Designing an antibody against the KH domain of Era

A phenylalanine on a β-strand, flanked by basic side chains and a hydrophobic patch, is the landmark of this site on the KH type-2 domain of the GTPase Era from Thermosipho melanesiensis. The binder is an antibody Fv. All structures and outcomes here come from computation, not from experiment.

Target sequence: TYEEIPHSVAVIVEEIKERDNGILYIRANIYVDRNSQKGIIIGNKGTMIKKIGQNARQEIEYLVGGKVFLDLHVKVKR

Starting antibody: VH: QVQLVQSGAEVKKPGASVKVSCKASGYTFISTFSHWVRQAPGQGLEWMGEIFPILGSPNYNEKFKSRVTMTRDTSTSTVYMELSSLRSEDTAVYYCARSLIAMPLDLWGQGTTVTVSS VL: DIQMTQSPSSLSASVGDRVTITCRASQGIIDDLAWYQQKPGKAPKLLIYSADALETGVPSRFSGSGSGTDFTFTISSLQPEDIATYYCQQYSEAPWTFGQGTKLEIK

Predicted starting complex, target first:
Amino acid sequence: TYEEIPHSVAVIVEEIKERDNGILYIRANIYVDRNSQKGIIIGNKGTMIKKIGQNARQEIEYLVGGKVFLDLHVKVKR
Amino acid sequence: QVQLVQSGAEVKKPGASVKVSCKASGYTFISTFSHWVRQAPGQGLEWMGEIFPILGSPNYNEKFKSRVTMTRDTSTSTVYMELSSLRSEDTAVYYCARSLIAMPLDLWGQGTTVTVSS
Amino acid sequence: DIQMTQSPSSLSASVGDRVTITCRASQGIIDDLAWYQQKPGKAPKLLIYSADALETGVPSRFSGSGSGTDFTFTISSLQPEDIATYYCQQYSEAPWTFGQGTKLEIK
């Protein structure tokens, strides 16, 4: 299951594939409605987005039972 | 082709400044971290800081904070590192590198040799 | 700051030998640990991330293990092209820090 996300934020998984070494590659975009919300998600000097990425990778690894390469990007939705 | 290409070697005198450029290609520059790492001759690797291009606000290693300035130009996908008040111990190879969010340095530039001598 | 201590500082081994390098963090970093290979005159190359995940294109003789504070890097069967200096690095918190390196030579 996914965690609740504010209506102004959407997470879209663009690609999931298994690499040759068995590691699960996941490309995902975090979409925000406005530039001000982009700053909140990224945080001061990028600290928030790093925490989000670290926590997401660990949670996904727990769910799938294996190592994950999480390719995460923040974009503004128009 | 995914790559980081750095500006050429520099020779500087003590007290001067140096600005090294690093041009990214083949990936989404604005949504990944760019880093600077240096290596003095015969020595190990030392992380100098990082910048997230969307923000443009760098995160410096405290050791260099008073002398380093990191900037980026999103229109050319280029990051810059400027080190001021150079000393002989700043003689090193300076690398740019990138990381995906919450990942280590998976792509490195070729390095820029900076020599500080009188 | 998180200090990374590598052991040994240098190592000499024969082709085909199993090589082990250790890395200890001064505080817990879960699995936010990378291993790099650096050959003379070249930039470092990422071999292992997340303590035990092999980067794309890296030969399977390279492996990593560990979590928390104690980490191990292994080459199962040393090859001539593995002559290099190897670094561990934590990326759990800024400033990112590297071990002092292990210079690997072949007898």

Numbering runs sequentially along each chain. Antibody residues are marked heavy-chain or light-chain, and all others belong to the target. Each design is made from, and compared with, the best one so far, called the template.

1. Heavy-chain Leu100, in CDR-H3, packs against target Phe69 and Asp71, and light-chain Tyr49, in the framework, also lies against Phe69. Does predicted binding rise after changing leucine 100 to histidine and tyrosine 49 to serine?

Result: No, it falls, and the template stays. The model cannot place this antibody reliably. Stripping nonpolar cover from Phe69 is a plausible cause, though the two substitutions cannot be separated.

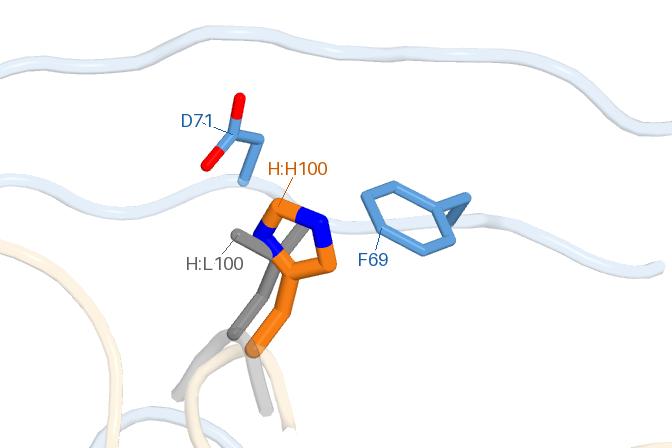
Heavy-chain leucine 100 to histidine beside target Phe69 and Asp71, with the old side chain gray, the new one orange and target residues blue. Throughout, dashed lines are the polar contacts of just the one model drawn; the description keeps to bonds found in a majority of the models.

2. Light-chain Glu55, in CDR-L2, only grazes target Arg19, Asn21 and Phe69. How does predicted affinity change with glutamate 55 to aspartate?

Result: It rises, and this design becomes the template. Aspartate forms a salt bridge with Arg19, while light-chain Thr56 loses its hydrogen bond to that arginine. The charge is unchanged, so the shorter side chain probably positions its carboxylate better.

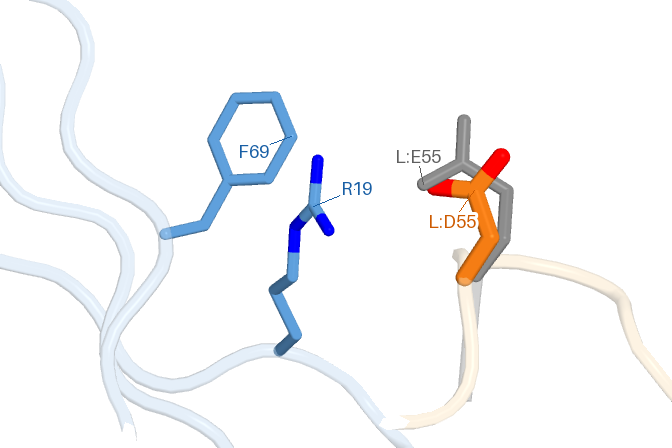
Light-chain glutamate 55 to aspartate, with target Arg19 and Phe69.

3. Heavy-chain Phe52, in CDR-H2, rests on target Ile42, and light-chain Tyr91, in CDR-L3, brushes Gln54. What affinity change is expected from phenylalanine 52 to tyrosine with tyrosine 91 to valine?

Result: None to speak of, so the template stays. The new tyrosine reaches both Ile42 and Ile49, and the valine makes a backbone hydrogen bond with Gln54. At Arg19, the light-chain Asp55 salt bridge gives way to a hydrogen bond from light-chain Thr56. Gains and losses may cancel.

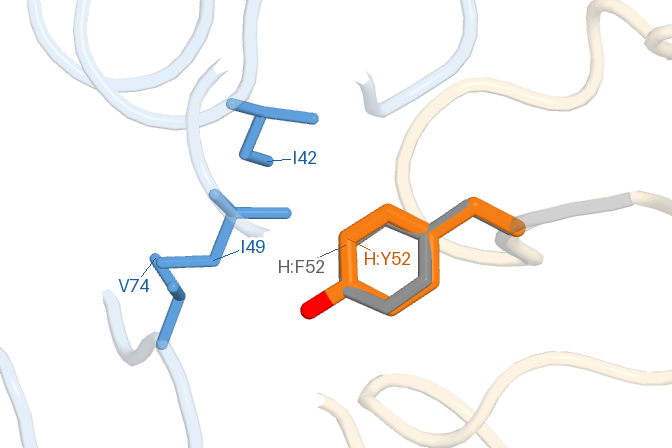
Heavy-chain phenylalanine 52 to tyrosine, with target Ile42, Ile49 and Val74.

4. Heavy-chain Ile101, in CDR-H3, sits against target Ile49 and Leu72, where a helix meets a strand. Would isoleucine 101 to methionine be preferred over the template?

Result: No, the template is predicted to bind better and is kept. Methionine touches the same residues, so the contacts do not explain the drop. A compact, branched side chain may fit this hydrophobic patch more snugly than a long, flexible one.

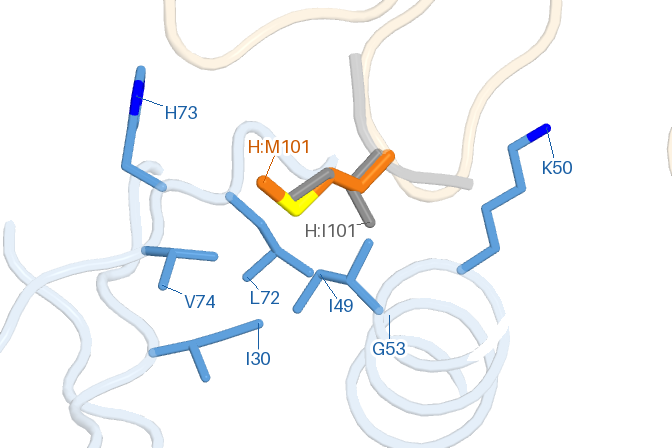
Heavy-chain isoleucine 101 to methionine, with nearby target residues including Ile49 and Leu72.

5. Heavy-chain Ser31, in CDR-H1, touches target His73 and hydrogen-bonds to it. Is serine 31 to tryptophan harmful or helpful to the modelled complex?

Result: Helpful, and this design becomes the template. Tryptophan gives up the hydrogen bond but covers His73 and Val74, probably burying more of the strand. Distant contacts shift too: heavy-chain Asp106 meets Phe69, and light-chain Asp55 and Thr56 bond to Asn21 and Asp20, respectively, while some heavy-chain packing on Ile42 and Ile49 is lost.

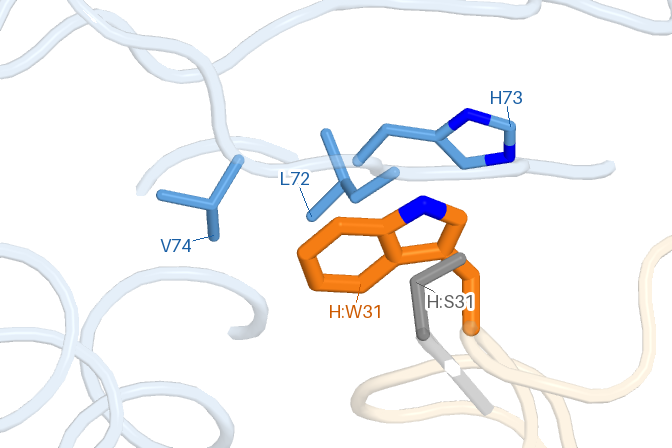
Heavy-chain serine 31 to tryptophan, with target Leu72, His73 and Val74.

6. Light-chain Ser50, in CDR-L2, hydrogen-bonds to target Arg57 and holds Lys67 through packing and a backbone hydrogen bond. Does serine 50 to histidine raise, lower or preserve predicted binding?

Result: It preserves it, and the template stays. Histidine keeps these interactions and also leans on Arg57. Serine seems already to supply the useful polar contacts, leaving little for a ring to add.

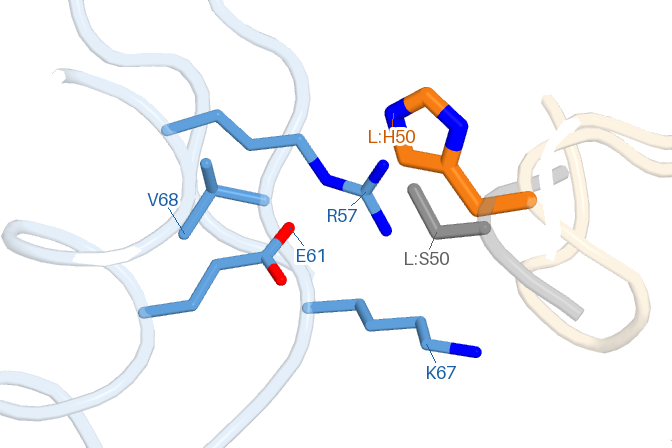
Light-chain serine 50 to histidine, with target Arg57, Glu61, Lys67 and Val68.

7. Heavy-chain Phe52 lies against target Ile42. Does predicted binding rise after phenylalanine 52 to leucine?

Result: No, it stays flat, and the template is unchanged. Leucine only skims Ile42 and Ile49, while heavy-chain Trp31 gains contact with Ile42. The aromatic ring appears dispensable here, perhaps because the tryptophan compensates.

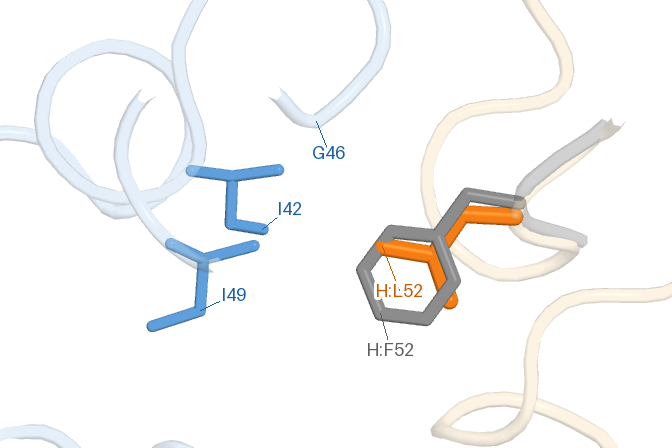
Heavy-chain phenylalanine 52 to leucine, with target Ile42, Gly46 and Ile49.

8. Heavy-chain Met103, in CDR-H3, packs against target Phe69. Light-chain Asp55 has a salt bridge with Arg19 and a backbone hydrogen bond with Asn21. How does predicted affinity respond to methionine 103 to leucine with aspartate 55 to glutamine?

Result: It falls sharply, and the template stays. Leucine still meets Phe69, but neutral glutamine offers Arg19 only a hydrogen bond, and the Asn21 bond disappears. Light-chain Tyr49 also lets go of Val68, and heavy-chain Asp106 of Phe69. Losing the charge pair is a likely contributor, although leucine may share responsibility.

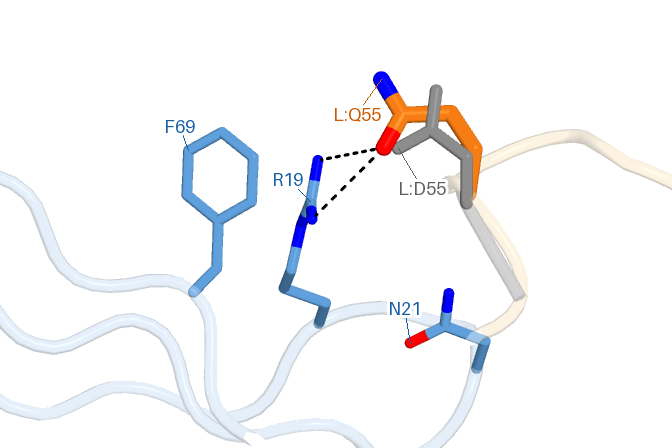
Light-chain aspartate 55 to glutamine, with target Arg19, Asn21 and Phe69.

9. Heavy-chain Leu55, in CDR-H2, touches target Ile42 and Lys45. Light-chain Asp32, in CDR-L1, hydrogen-bonds to Gln54 and forms a salt bridge with Arg57. What affinity change is expected from leucine 55 to aspartate with aspartate 32 to glutamate?

Result: An increase, making this the template. Glutamate keeps the Gln54 hydrogen bond and adds packing there but loses the salt bridge, while the new aspartate scarcely reaches Ile42. These contacts do not readily explain the gain. Extra negative charge near a lysine-rich surface might help, but neither substitution is tested alone.

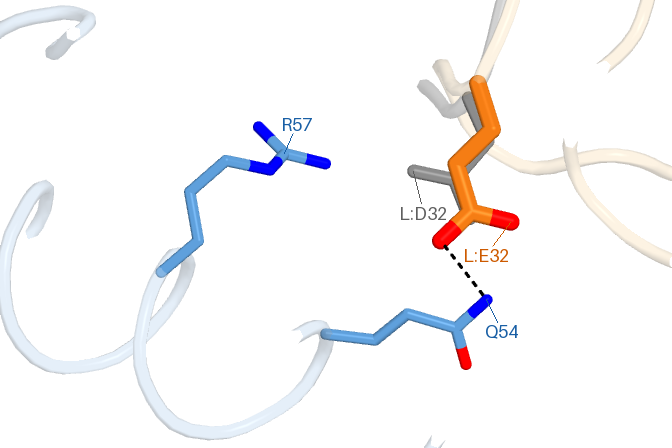
Light-chain aspartate 32 to glutamate, with target Gln54 and Arg57.

10. Heavy-chain Met103 rests on target Phe69, and light-chain Ser50 bonds to Arg57 and Lys67. Would methionine 103 to glutamine with serine 50 to histidine be preferred over the template?

Result: No, the template is predicted to bind better and remains. Glutamine still touches Phe69, and histidine bonds to the Val68 backbone as light-chain Tyr49 loses its hold there. Histidine alone is neutral in design 6, on an earlier template, so suspicion falls on the polar amide against Phe69.

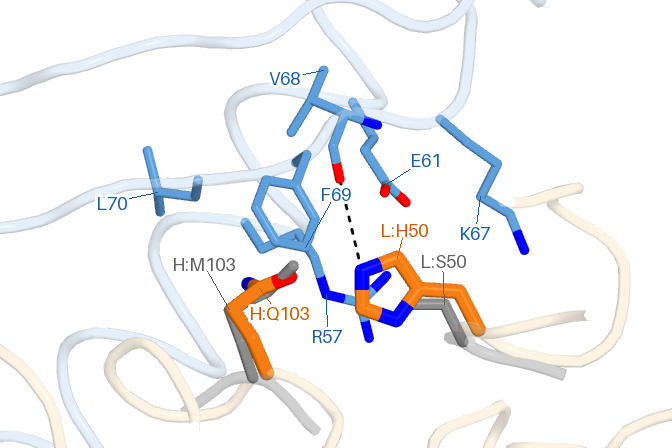
Light-chain serine 50 to histidine and heavy-chain methionine 103 to glutamine, with target residues including Arg57, Lys67, Val68 and Phe69.

11. In CDR-H3, heavy-chain Leu100 contacts target Phe69 and Asp71, and heavy-chain Asp106 also touches Phe69. Is leucine 100 to serine with aspartate 106 to lysine harmful or helpful to the modelled complex?

Result: Very harmful, so the template stays. Serine gains a hydrogen bond to Asp71 but leaves Phe69, and lysine finds no stable partner. Uncovering the ring probably costs more than the bond returns, and added positive charge may suit this basic surface poorly.

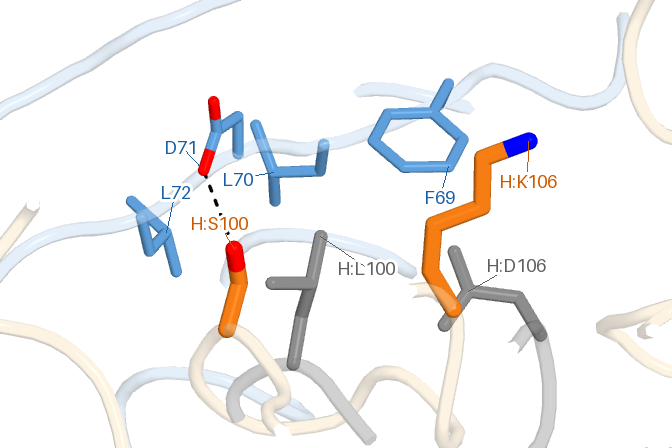
Heavy-chain leucine 100 to serine and aspartate 106 to lysine, with target Phe69, Leu70, Asp71 and Leu72.

12. Heavy-chain Phe52 meets target Ile42, and heavy-chain Ile101 meets Ile49 and Leu72. Does phenylalanine 52 to proline with isoleucine 101 to glutamine raise, lower or preserve predicted binding?

Result: It lowers it greatly, and the template stays. No dependable binding arrangement emerges. Proline could distort CDR-H2, and glutamine would bring a polar group to a hydrophobic patch; either might be responsible.

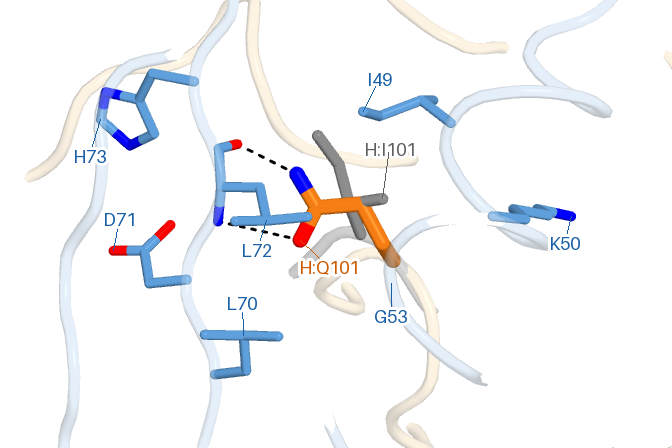
Heavy-chain isoleucine 101 to glutamine, with target residues including Ile49 and Leu72.

13. Heavy-chain Ile101 packs against target Ile49 and Leu72, and heavy-chain Asp106 against Phe69. Does predicted binding rise after isoleucine 101 to tyrosine with aspartate 106 to serine?

Result: No, it falls steeply, and the template is kept. The docking is too uncertain to read contacts from. Tyrosine may be too bulky, consistent with a close fit around isoleucine, but losing the aspartate could also matter.

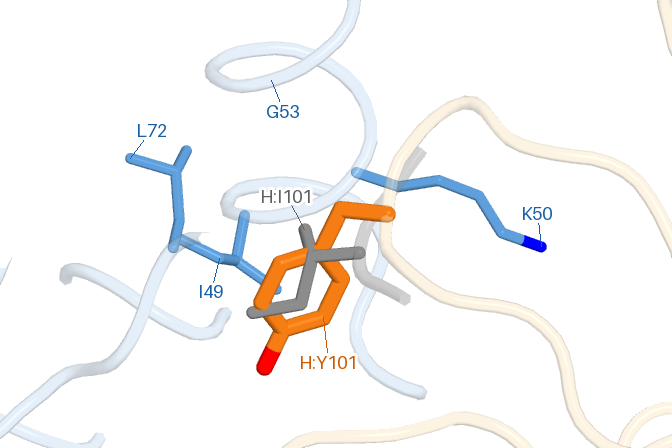
Heavy-chain isoleucine 101 to tyrosine, with target Ile49, Lys50, Gly53 and Leu72.

14. Heavy-chain Ser57, in CDR-H2, makes no lasting contact with the target. How does predicted affinity change with serine 57 to threonine?

Result: It holds steady, and the template stays. Threonine, larger by a methyl group, reaches target Lys45. A small contact with a flexible loop lysine is probably worth little.

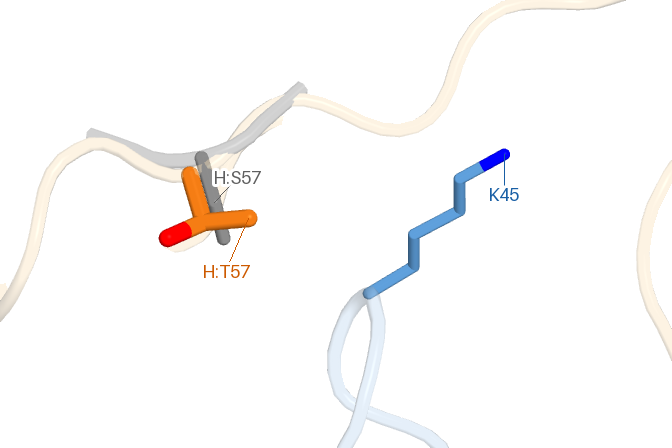
Heavy-chain serine 57 to threonine, with target Lys45.

15. Heavy-chain Ile54, in CDR-H2, now just brushes target Ile42. What affinity change is expected from isoleucine 54 to methionine?

Result: None of note, so the template remains. Methionine extends to target Lys38, but this contact at the margin of the site seems to add little.

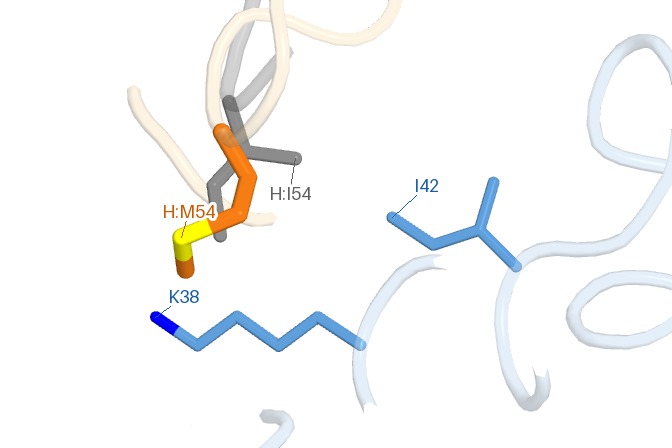
Heavy-chain isoleucine 54 to methionine, with target Lys38 and Ile42.

16. Heavy-chain Phe33, in CDR-H1, lies across target Gly46, Ile49 and Lys50, while heavy-chain Pro58, in CDR-H2, grazes Lys45. Would phenylalanine 33 to isoleucine with proline 58 to threonine be preferred over the template?

Result: No; neither is predicted to bind better, and the template stays. Isoleucine hardly reaches Lys50, and threonine stays marginal at Lys45. Heavy-chain Phe52 gains contact with Gly46, which may offset the missing ring.

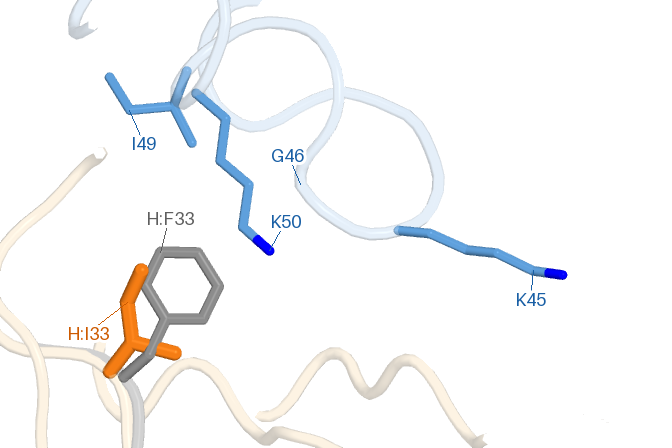
Heavy-chain phenylalanine 33 to isoleucine, with target Lys45, Gly46, Ile49 and Lys50.

17. Heavy-chain Ala102, in CDR-H3, fits against target Gly53 and Gln54 on a helix, and heavy-chain Met103 against Phe69. Is alanine 102 to glutamate with methionine 103 to tyrosine harmful or helpful to the modelled complex?

Result: Very harmful, and the template stays. The model finds no trustworthy placement. Packing against a glycine usually leaves little room, so glutamate may clash with the helix, though tyrosine could also crowd Phe69.

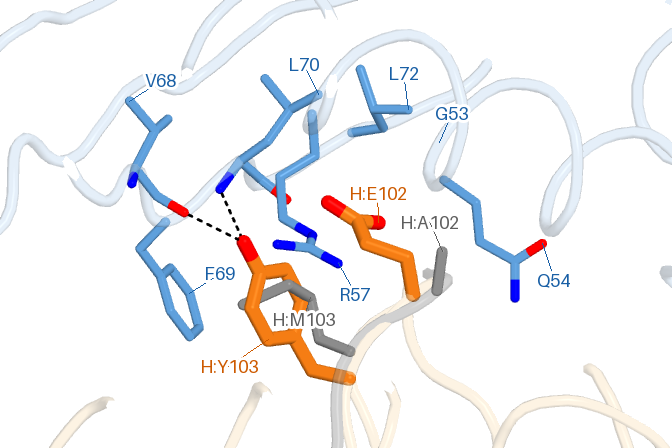
Heavy-chain methionine 103 to tyrosine and alanine 102 to glutamate, with target residues including Gly53, Gln54 and Phe69.

The best overall is design 9, which has a confidently modelled interface and is predicted to bind far better than the starting antibody. It carries heavy-chain serine 31 to tryptophan and leucine 55 to aspartate, with light-chain aspartate 32 to glutamate and glutamate 55 to aspartate.

Final antibody: VH: QVQLVQSGAEVKKPGASVKVSCKASGYTFIWTFSHWVRQAPGQGLEWMGEIFPIDGSPNYNEKFKSRVTMTRDTSTSTVYMELSSLRSEDTAVYYCARSLIAMPLDLWGQGTTVTVSS VL: DIQMTQSPSSLSASVGDRVTITCRASQGIIDELAWYQQKPGKAPKLLIYSADALDTGVPSRFSGSGSGTDFTFTISSLQPEDIATYYCQQYSEAPWTFGQGTKLEIK

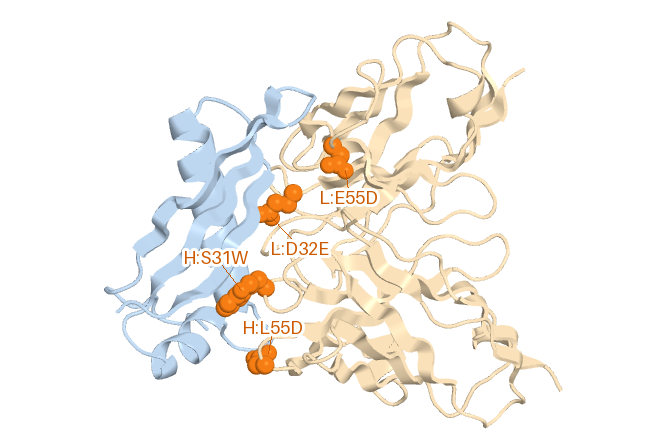
The final complex, with the target pale blue, the antibody pale orange and side chains that differ from the start as orange spheres.

What does this target want? The predictions favor a closely fitted, largely nonpolar CDR-H3: heavy-chain Leu100 and Met103 on target Phe69, joined by light-chain Tyr49, with branched heavy-chain Ile101 on Ile49 and Leu72 and small heavy-chain Ala102 against Gly53. They also favor a broad aromatic at heavy-chain position 31, over His73 and Val74.

Around this core, the favored design sets acids against target bases. Light-chain Asp55 pairs with Arg19 and does better than glutamate there. Light-chain Asp31 pairs with Arg57 and Lys67, light-chain Asp52 with Lys67, and heavy-chain Glu50 with Lys50, though these acids are never varied. Light-chain Glu32 and heavy-chain Asp55 are supported only as a pair.

Heavy-chain positions 33, 52, 54, 57 and 58 and light-chain position 50 tolerate some changes without predicted gain. The predictions argue against polar or bulky replacements at heavy-chain positions 100 to 103, and against giving up the acid at light-chain 55 or heavy-chain 106, although most of that evidence comes from paired substitutions.